Researcher: The target is a PqqD family protein from an unclassified Sphingomonas: MDIAPDAIIVRTSEALATEVDGEVVLIRIEDGVYFGLDQIGTEIWRRLAAPKQVSVLFEELREHFEGDSGRIEQETLAFLAELAENRLVLPA

The starting binder is a nanobody: DVQLQASGGGSVQAGGSLRLSCVASQNIETFLLLGWYRQVPGSQRERVALIGKHLTAYAGSVEGRFTISRDNAKNSIYLQMNNLKPEDSAVYYCRALGSGEYWGQGTQVTVSS

In silico complex, binder last:
Amino acid sequence: MDIAPDAIIVRTSEALATEVDGEVVLIRIEDGVYFGLDQIGTEIWRRLAAPKQVSVLFEELREHFEGDSGRIEQETLAFLAELAENRLVLPA
Amino acid sequence: DVQLQASGGGSVQAGGSLRLSCVASQNIETFLLLGWYRQVPGSQRERVALIGKHLTAYAGSVEGRFTISRDNAKNSIYLQMNNLKPEDSAVYYCRALGSGEYWGQGTQVTVSS
């Protein structure tokens, strides 16, 4: 899935979310599938609490994480693609 | 072309454990998602567990009993199956999703009561 930098991403309304020991757990309502996110996935998920433009998300993550900016963008796009493949996020 | 080799199946009594392994012919960091599916004869293939870089997922029927994991250095994913029940009996397949979709040959798991 190609996600453009100007795209706006929203969380699905069809999942229930909670945190266990600082990491997000989701339950997808349609089929009861459980999802666990690690610390990096949790940080990205938290920043999607309201609709978020992808380029804004990149800037926030660059300020939060140390590392090469190109790698941060690549990793974030890959994770957003994982979420989209599992119907946990949508274009706005 | 990507090849996946699943192993670790076998016969076990209810309440027992098995660990499945799946070895890929290329670096598994290149895939978006990897996972385990299972199928009994006459039924559709059911998703059991998925793993990405920062995400794991489990079918509700196996949550708390099964654990998916990955070892990038060995190009492998694993499924630790604890507290096995007769309804867990199936052929288990590993799957990798990236630029294409790839499936392993499957490994039989049989749980006796």
């Amino acid at each position: 899935m190609d996600i453009a930098p100007d795209a706006i991403i929203v969380r699905t309304s069809e999942a229930l979310a909670t945190e266990v020991d600082g990491e997000v757990v989701l339950i997808r309502i349609e089929d009861g599938v459980y999802f666990g996110l690690d610390q990096i996935g949790t940080e990205i998920w938290r920043r999607l609490a309201a609709p978020k433009q992808v380029s804004v998300l990149f800037e926030e993550l660059r300020e939060h994480f140390e590392g090469d900016s190109g790698r941060i963008e690549q990793e974030t796009l890959a994770f957003l693609a994982e979420l989209a493949e599992n119907r946990l996020v949508l274009p706005a | 072309d990507v090849q996946l080799q699943a192993s670790g199946g076998g016969s076990v009594q209810a309440g027992g454990s098995l660990r499945l392994s799946c070895v890929a012919s290329q670096n598994i960091e290149t895939f978006l998602l990897l996972g385990w599916y299972r199928q009994v004869p006459g039924s559709q293939r059911e998703r059991v567990a998925l793993i990405g870089k920062h995400l794991t997922a489990y079918a509700g029927s196996v949550e708390g009993r099964f654990t998916i994991s990955r070892d990038n250095a060995k190009n492998s994913i694993y499924l630790q199956m604890n507290n096995l029940k007769p309804e867990d009996s199936a052929v288990y397949y590993c799957r990798a999703l990236g630029s294409g979709e790839y499936w392993g040959q499957g490994t039989q798991v049989t749980v006796s009561s």

How does it sit?

Modeller: All structures and binding effects here are computed; no binder has been made or tested. Numbering runs sequentially along each chain, not by an antibody scheme. The binder's CDR2 lies along a target strand, its backbone hydrogen-bonding to Tyr34, Gly36 and Asp38. CDR1 and CDR3 meet the target helix carrying Glu82 and Glu85. This design is the first baseline.

Researcher: The first round makes His54→Gln and Ala57→Val in the binder. His54 hydrogen-bonds to target Asp38 and packs against Ile40 and Phe79; Ala57 rests on target Phe35. Is the association less stable?

Modeller: Yes, it is predicted to be much less stable. No reliable pose emerges, so contacts cannot show which replacement is responsible.

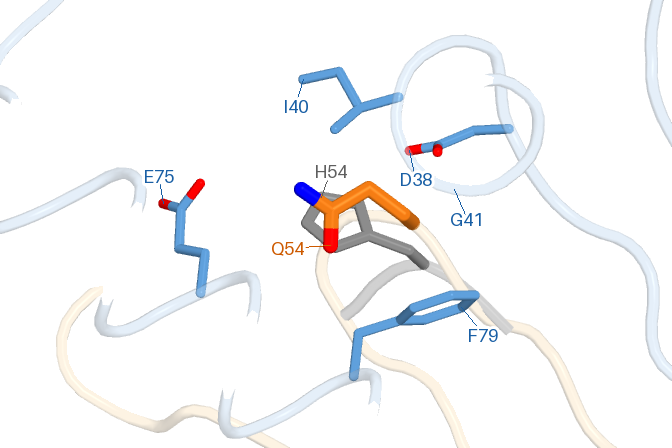
His54→Gln near Asp38, Ile40 and Phe79, with the old side chain gray, the new one orange and target residues blue. Throughout, dashed lines are the polar contacts of just the one model drawn; the description keeps to bonds found in a majority of the models.

Researcher: Next come Tyr58→Trp and Leu97→Asn. Tyr58 pairs its backbone with target Tyr34, and Leu97 leans on target Glu85. Is this favourable?

Modeller: Yes, strongly favourable in the prediction, and both enter the baseline. Trp58 keeps the backbone bond and spreads over target Tyr34, Phe35 and Gly36, while Asn97 hydrogen-bonds to Glu85. The larger ring probably buries more of the strand, though either replacement could contribute.

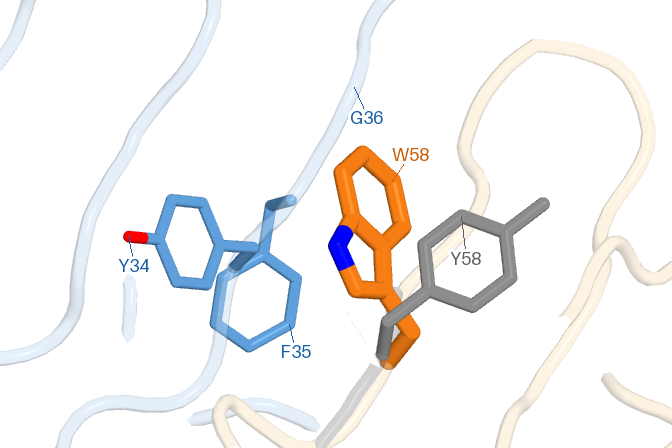
Tyr58→Trp beside target Tyr34, Phe35 and Gly36.

Researcher: Take Leu50→Val with Ala57→Leu. Leu50 grazes target Asn86, and Ala57 sits on Phe35. Is affinity gained or lost?

Modeller: Neither; predicted affinity is about the same, so the baseline stays. Leu57 reaches target Val33 as well as Phe35, but Val50 makes no lasting contact, and binder residues 32, 33 and 53 lose helix contacts. Gains and losses may cancel.

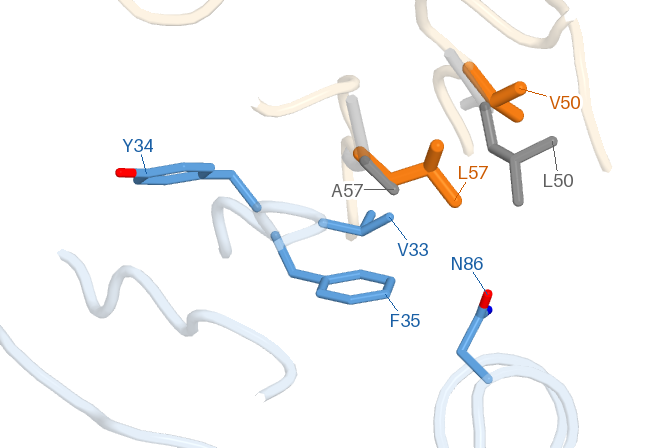
Ala57→Leu and Leu50→Val with target Val33, Phe35 and Asn86.

Researcher: Now Leu32→Tyr and Gly52→Leu. Leu32 packs against target Ala81 and Glu82, which Gly52 only brushes. Does the variant hold on as well?

Modeller: No, its modelled hold is far weaker. Tyr32 has no steady partner, Leu52 adds little, and binder Leu33 and Asn97 leave target Glu85. His54 gains a hydrogen bond to target Glu75, but the extra bulk may dislodge CDR1.

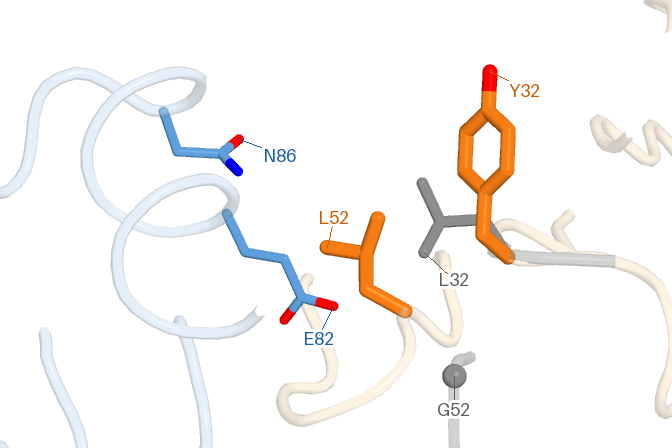
Leu32→Tyr and Gly52→Leu near target Glu82 and Asn86, with the old binder laid onto the new pose.

Researcher: Consider Leu50→Ile and Leu55→Lys. Leu50 skims target Asn86; Leu55 lies against target Phe35 and Leu37. Harmful or helpful?

Modeller: Very harmful, the prediction says, with no dependable pose. Placing a charge against hydrophobic residues is a plausible cause, but Lys55 is not tried alone.

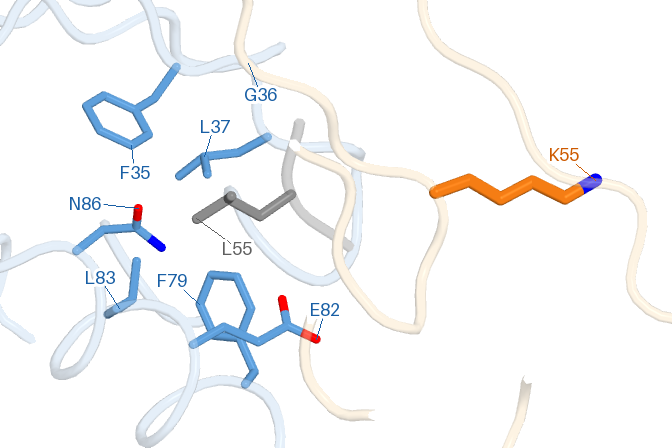
Leu55→Lys among target Phe35, Leu37 and Phe79, with the variant laid onto the earlier design's pose.

Researcher: How do Gly52→Asp and Lys53→Arg change binding? Gly52 is near target Glu82, which hydrogen-bonds to the Lys53 backbone.

Modeller: They sharply erode predicted binding. Asp52 presses against Glu82, Arg53 only grazes target Asp38 and Glu75, and CDR1 loses its helix packing. Repulsion between the neighbouring carboxylates probably contributes.

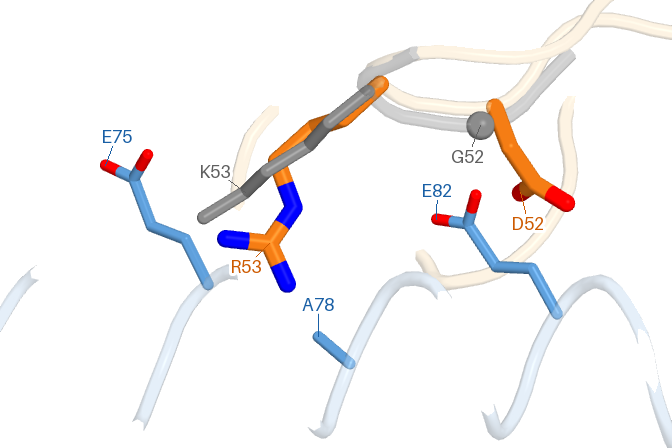
Lys53→Arg and Gly52→Asp facing target Glu75, Ala78 and Glu82.

Researcher: Leu50→Pro comes alone, again at that light contact with target Asn86. Does it destabilize the association?

Modeller: Yes, severely in the prediction, and the pose is uncertain. So slight a contact hardly explains that. Proline lacks a backbone NH and may distort the strand leading into CDR2.

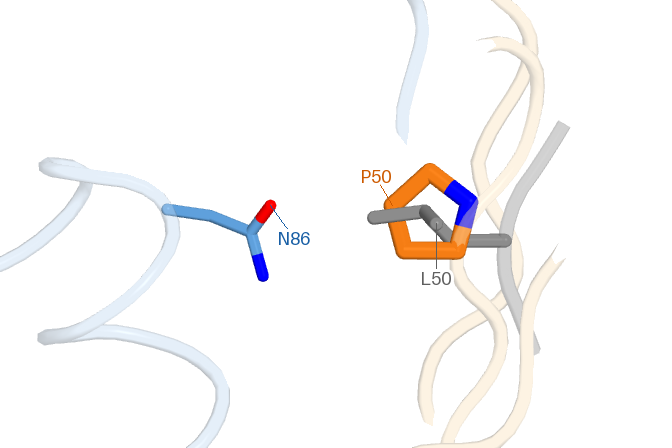
Leu50→Pro near target Asn86.

Researcher: What about His54→Arg and Thr56→Ile? His54 contacts target Asp38, Ile40 and Phe79, and Thr56 pairs its backbone with target Gly36. Is the change favourable?

Modeller: Yes, it is computed to be favourable, and both are carried forward. Arg54 retains the backbone bond and packing, reaches target Gly41, and forms salt bridges with Asp38 and Glu75. Ile56 adds packing on Gly36, and the binder's Leu55 backbone bonds to target Glu82. Arginine seems well suited to a hydrophobic patch flanked by acids, though the credit cannot be divided.

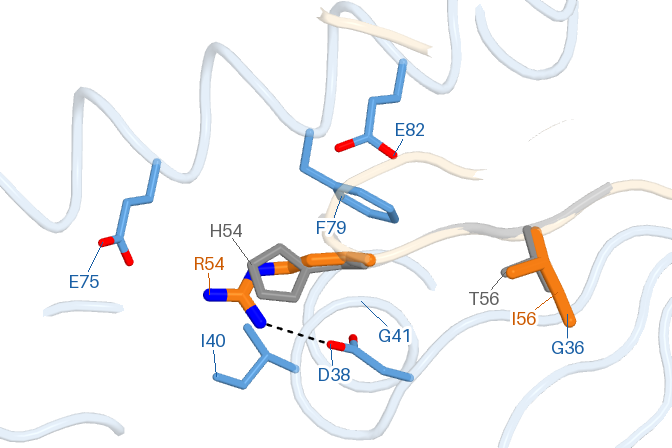
His54→Arg and Thr56→Ile with target Gly36, Asp38, Glu75 and Phe79.

Researcher: The following round has Leu32→Glu and Ile56→Val. Leu32 touches target Ala81, Glu82 and Glu85; Ile56 covers Gly36. Does affinity rise or fall?

Modeller: Predicted affinity falls steeply. Glu32 finds no partner, perhaps repelled by the acidic helix, and other binder contacts with Glu82 and Glu85 vanish. The shorter Val56 keeps its backbone bond but loses the packing.

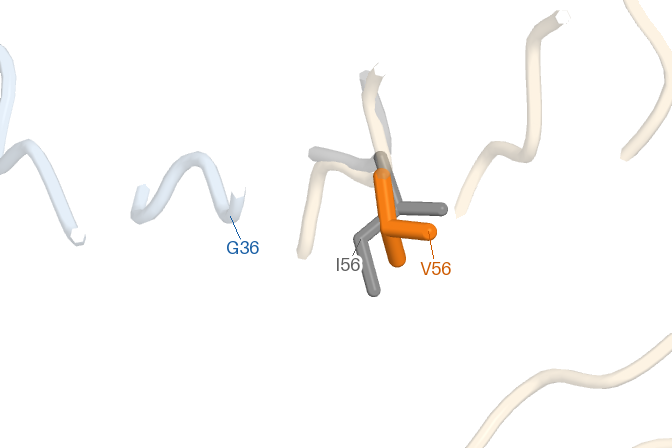
Ile56→Val beside target Gly36.

Researcher: With just Leu55→Ile, does the binder hold on as before? Leu55 packs on target Phe35 and Leu37, and its backbone bonds to Glu82.

Modeller: No, it is expected to hold far less well. Ile55 touches the same residues but loses that hydrogen bond, and binder Arg54 leaves target Gly41. Since the isomers are similarly hydrophobic, shape probably matters: isoleucine branches closer to the backbone.

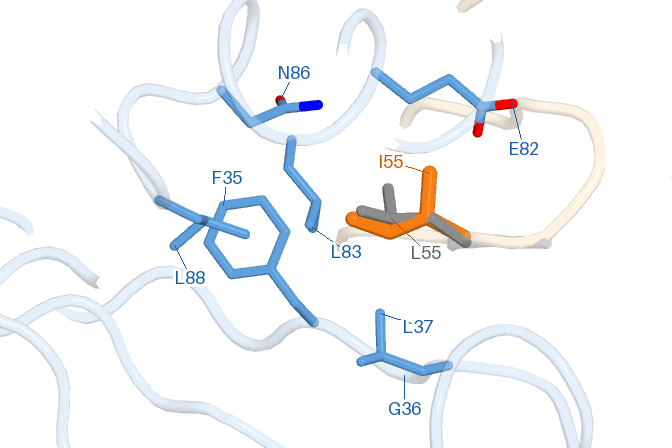
Leu55→Ile among target Phe35, Leu37 and Glu82.

Researcher: Leu32→Tyr returns, now with Leu33→Met. Both leucines touch target Glu85, and Leu32 also meets Ala81 and Glu82. Helpful or harmful?

Modeller: Harmful to the modelled complex. Tyr32 merely brushes Glu82, Met33 makes no steady contact, and the binder's Leu55 loses its bond to Glu82. Neither newcomer appears to replace the leucines' packing.

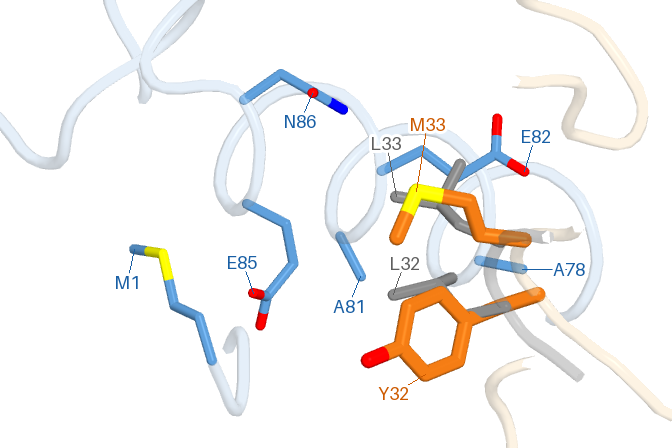
Leu32→Tyr and Leu33→Met near target Ala81, Glu82 and Glu85.

Researcher: Ala57 rests on target Phe35. What does Ala57→Ile do to binding?

Modeller: It boosts predicted binding and joins the baseline. Ile57 still packs on Phe35, perhaps covering it better. Elsewhere, binder Leu33 gains target Glu82 and Leu55 gains Phe79, but Leu32 loses its helix packing and Lys53 nears the like-charged target Arg71. These mixed shifts do not clearly explain the gain.

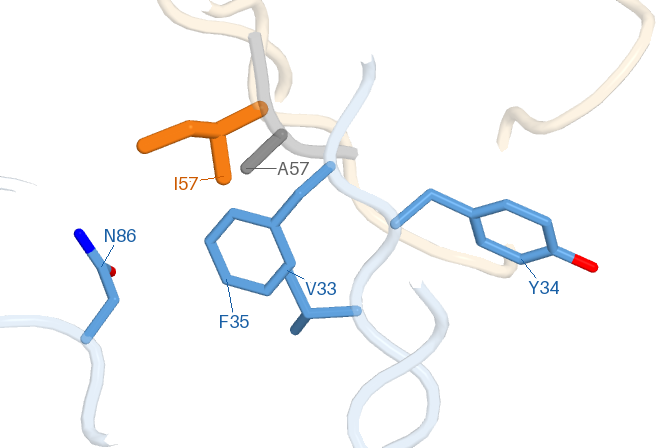
Ala57→Ile beside target Val33, Tyr34 and Phe35.

Researcher: Leu55 now packs against target Phe79 and Glu82. Does Leu55→Tyr make the association less stable?

Modeller: Yes, much less stable by prediction. Tyr55 adds target Leu37 and a hydrogen bond to Glu82, and binder Trp58 reaches target Val25. However, binder Leu33 leaves Glu82, and Gly60 loses its backbone bond to target Gly32. The ring may fit poorly enough to shift its neighbours.

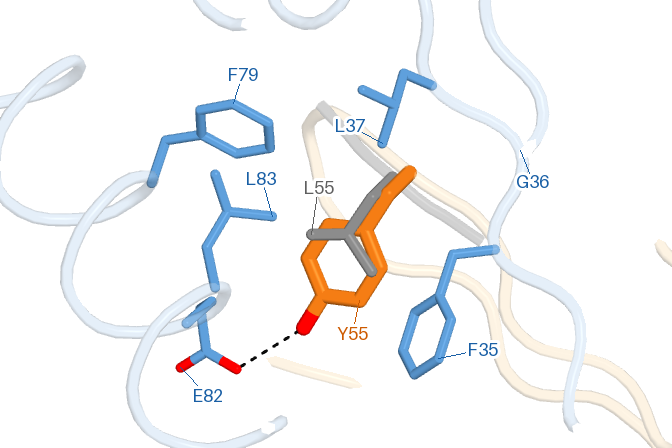
Leu55→Tyr among target Leu37, Phe79 and Glu82.

Researcher: Leu32 by now scarcely reaches target Glu82. Is Leu32→Arg favourable?

Modeller: Yes, it is predicted to be favourable, and it is kept. Arg32 forms a salt bridge with Glu82, though binder Leu55 leaves target Phe79. A long, positive side chain probably suits this acidic surface, which fits the losses in variants carrying glutamate or tyrosine here.

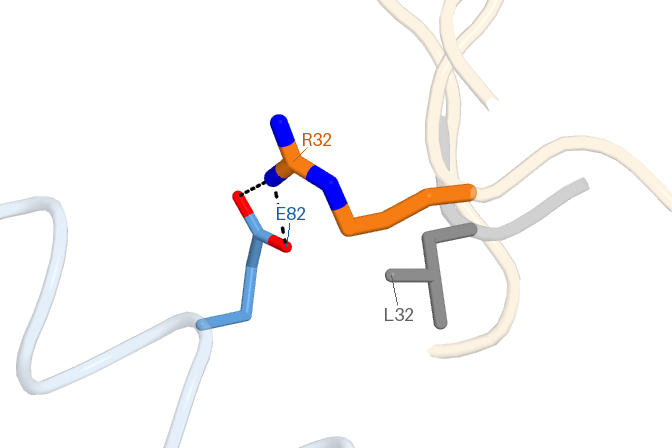
Leu32→Arg facing target Glu82.

Researcher: Then Leu55→Phe with Trp58→Met. Leu55 touches target Glu82; Trp58 covers target Val25, Tyr34, Phe35 and Gly36. Is affinity gained or lost?

Modeller: Much predicted affinity is lost. Phe55 packs on target Leu37, Phe79 and Glu82, but Met58 keeps only the backbone bond to Tyr34. Losing the tryptophan's coverage and crowding position 55 could both matter.

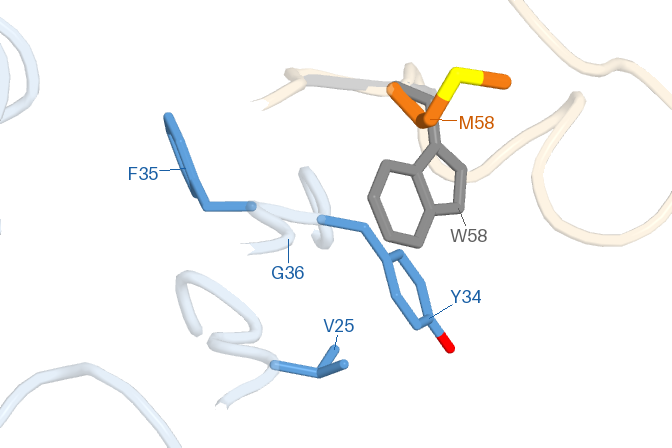
Trp58→Met beside target Val25, Tyr34, Phe35 and Gly36.

Researcher: Arg54 bridges target Asp38 and Glu75 and packs on Ile40 and Phe79. Does Arg54→Ala hold on as well?

Modeller: No, the computed hold is far weaker. Ala54 touches Phe79 and backbone-bonds to target Glu82, but loses Asp38, Ile40 and Glu75. The salt bridges of binder Arg32 and Lys53 disappear too, suggesting that Arg54 anchors the surrounding interface.

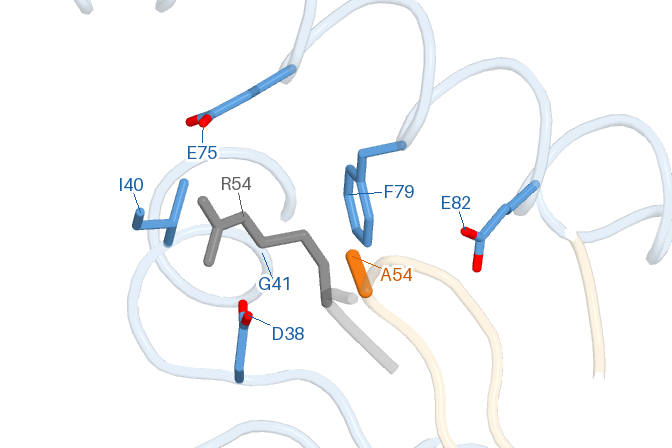
Arg54→Ala with target Asp38, Ile40, Glu75 and Phe79.

Researcher: Take Leu33→Tyr and Trp58→Ile. Leu33 packs on target Glu82, and Trp58 lies across the target strand. Do they help or harm?

Modeller: They harm the predicted complex. Tyr33 hydrogen-bonds to Glu82, but binder Arg32 loses its salt bridge there, and Leu55 shifts to target Phe35 and Leu37. Ile58, like methionine, keeps only the backbone bond, so lost ring packing probably contributes.

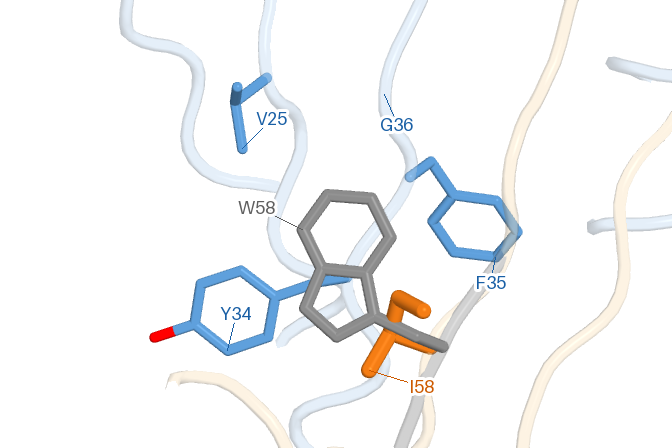
Trp58→Ile beside target Val25, Tyr34, Phe35 and Gly36.

Researcher: Which design is best overall?

Modeller: The baseline carrying Leu32→Arg, His54→Arg, Thr56→Ile, Ala57→Ile, Tyr58→Trp and Leu97→Asn. It is predicted to bind far better than the start, with a confidently modelled interface: DVQLQASGGGSVQAGGSLRLSCVASQNIETFRLLGWYRQVPGSQRERVALIGKRLIIWAGSVEGRFTISRDNAKNSIYLQMNNLKPEDSAVYYCRANGSGEYWGQGTQVTVSS

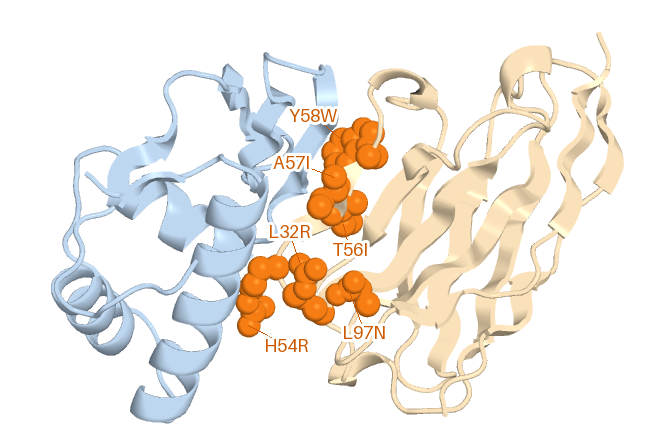
The final complex, target pale blue and binder pale orange, with side chains that differ from the start as orange spheres.

Researcher: What does this target want from a binder?

Modeller: The predictions favor a CDR2 backbone paired with target Tyr34, Gly36 and Asp38, with hydrophobic side chains over that strand: tryptophan at binder position 58, isoleucine at 57 and probably at 56. They favor positive charges facing the target's acids: Arg54 at Asp38 and Glu75, Lys53 at Glu75, and Arg32 at Glu82. Asn97 has no steady contact in the final model, so its value is uncertain.

Leucine fares best at binder position 55, where even isoleucine loses predicted binding, and no variant replacing Leu33 improves. The predictions disfavor proline at 50 and shrinking Arg54. Less directly, since these come from paired replacements, they argue against acids near target Glu82, larger residues at binder Gly52 and giving up the ring of Trp58.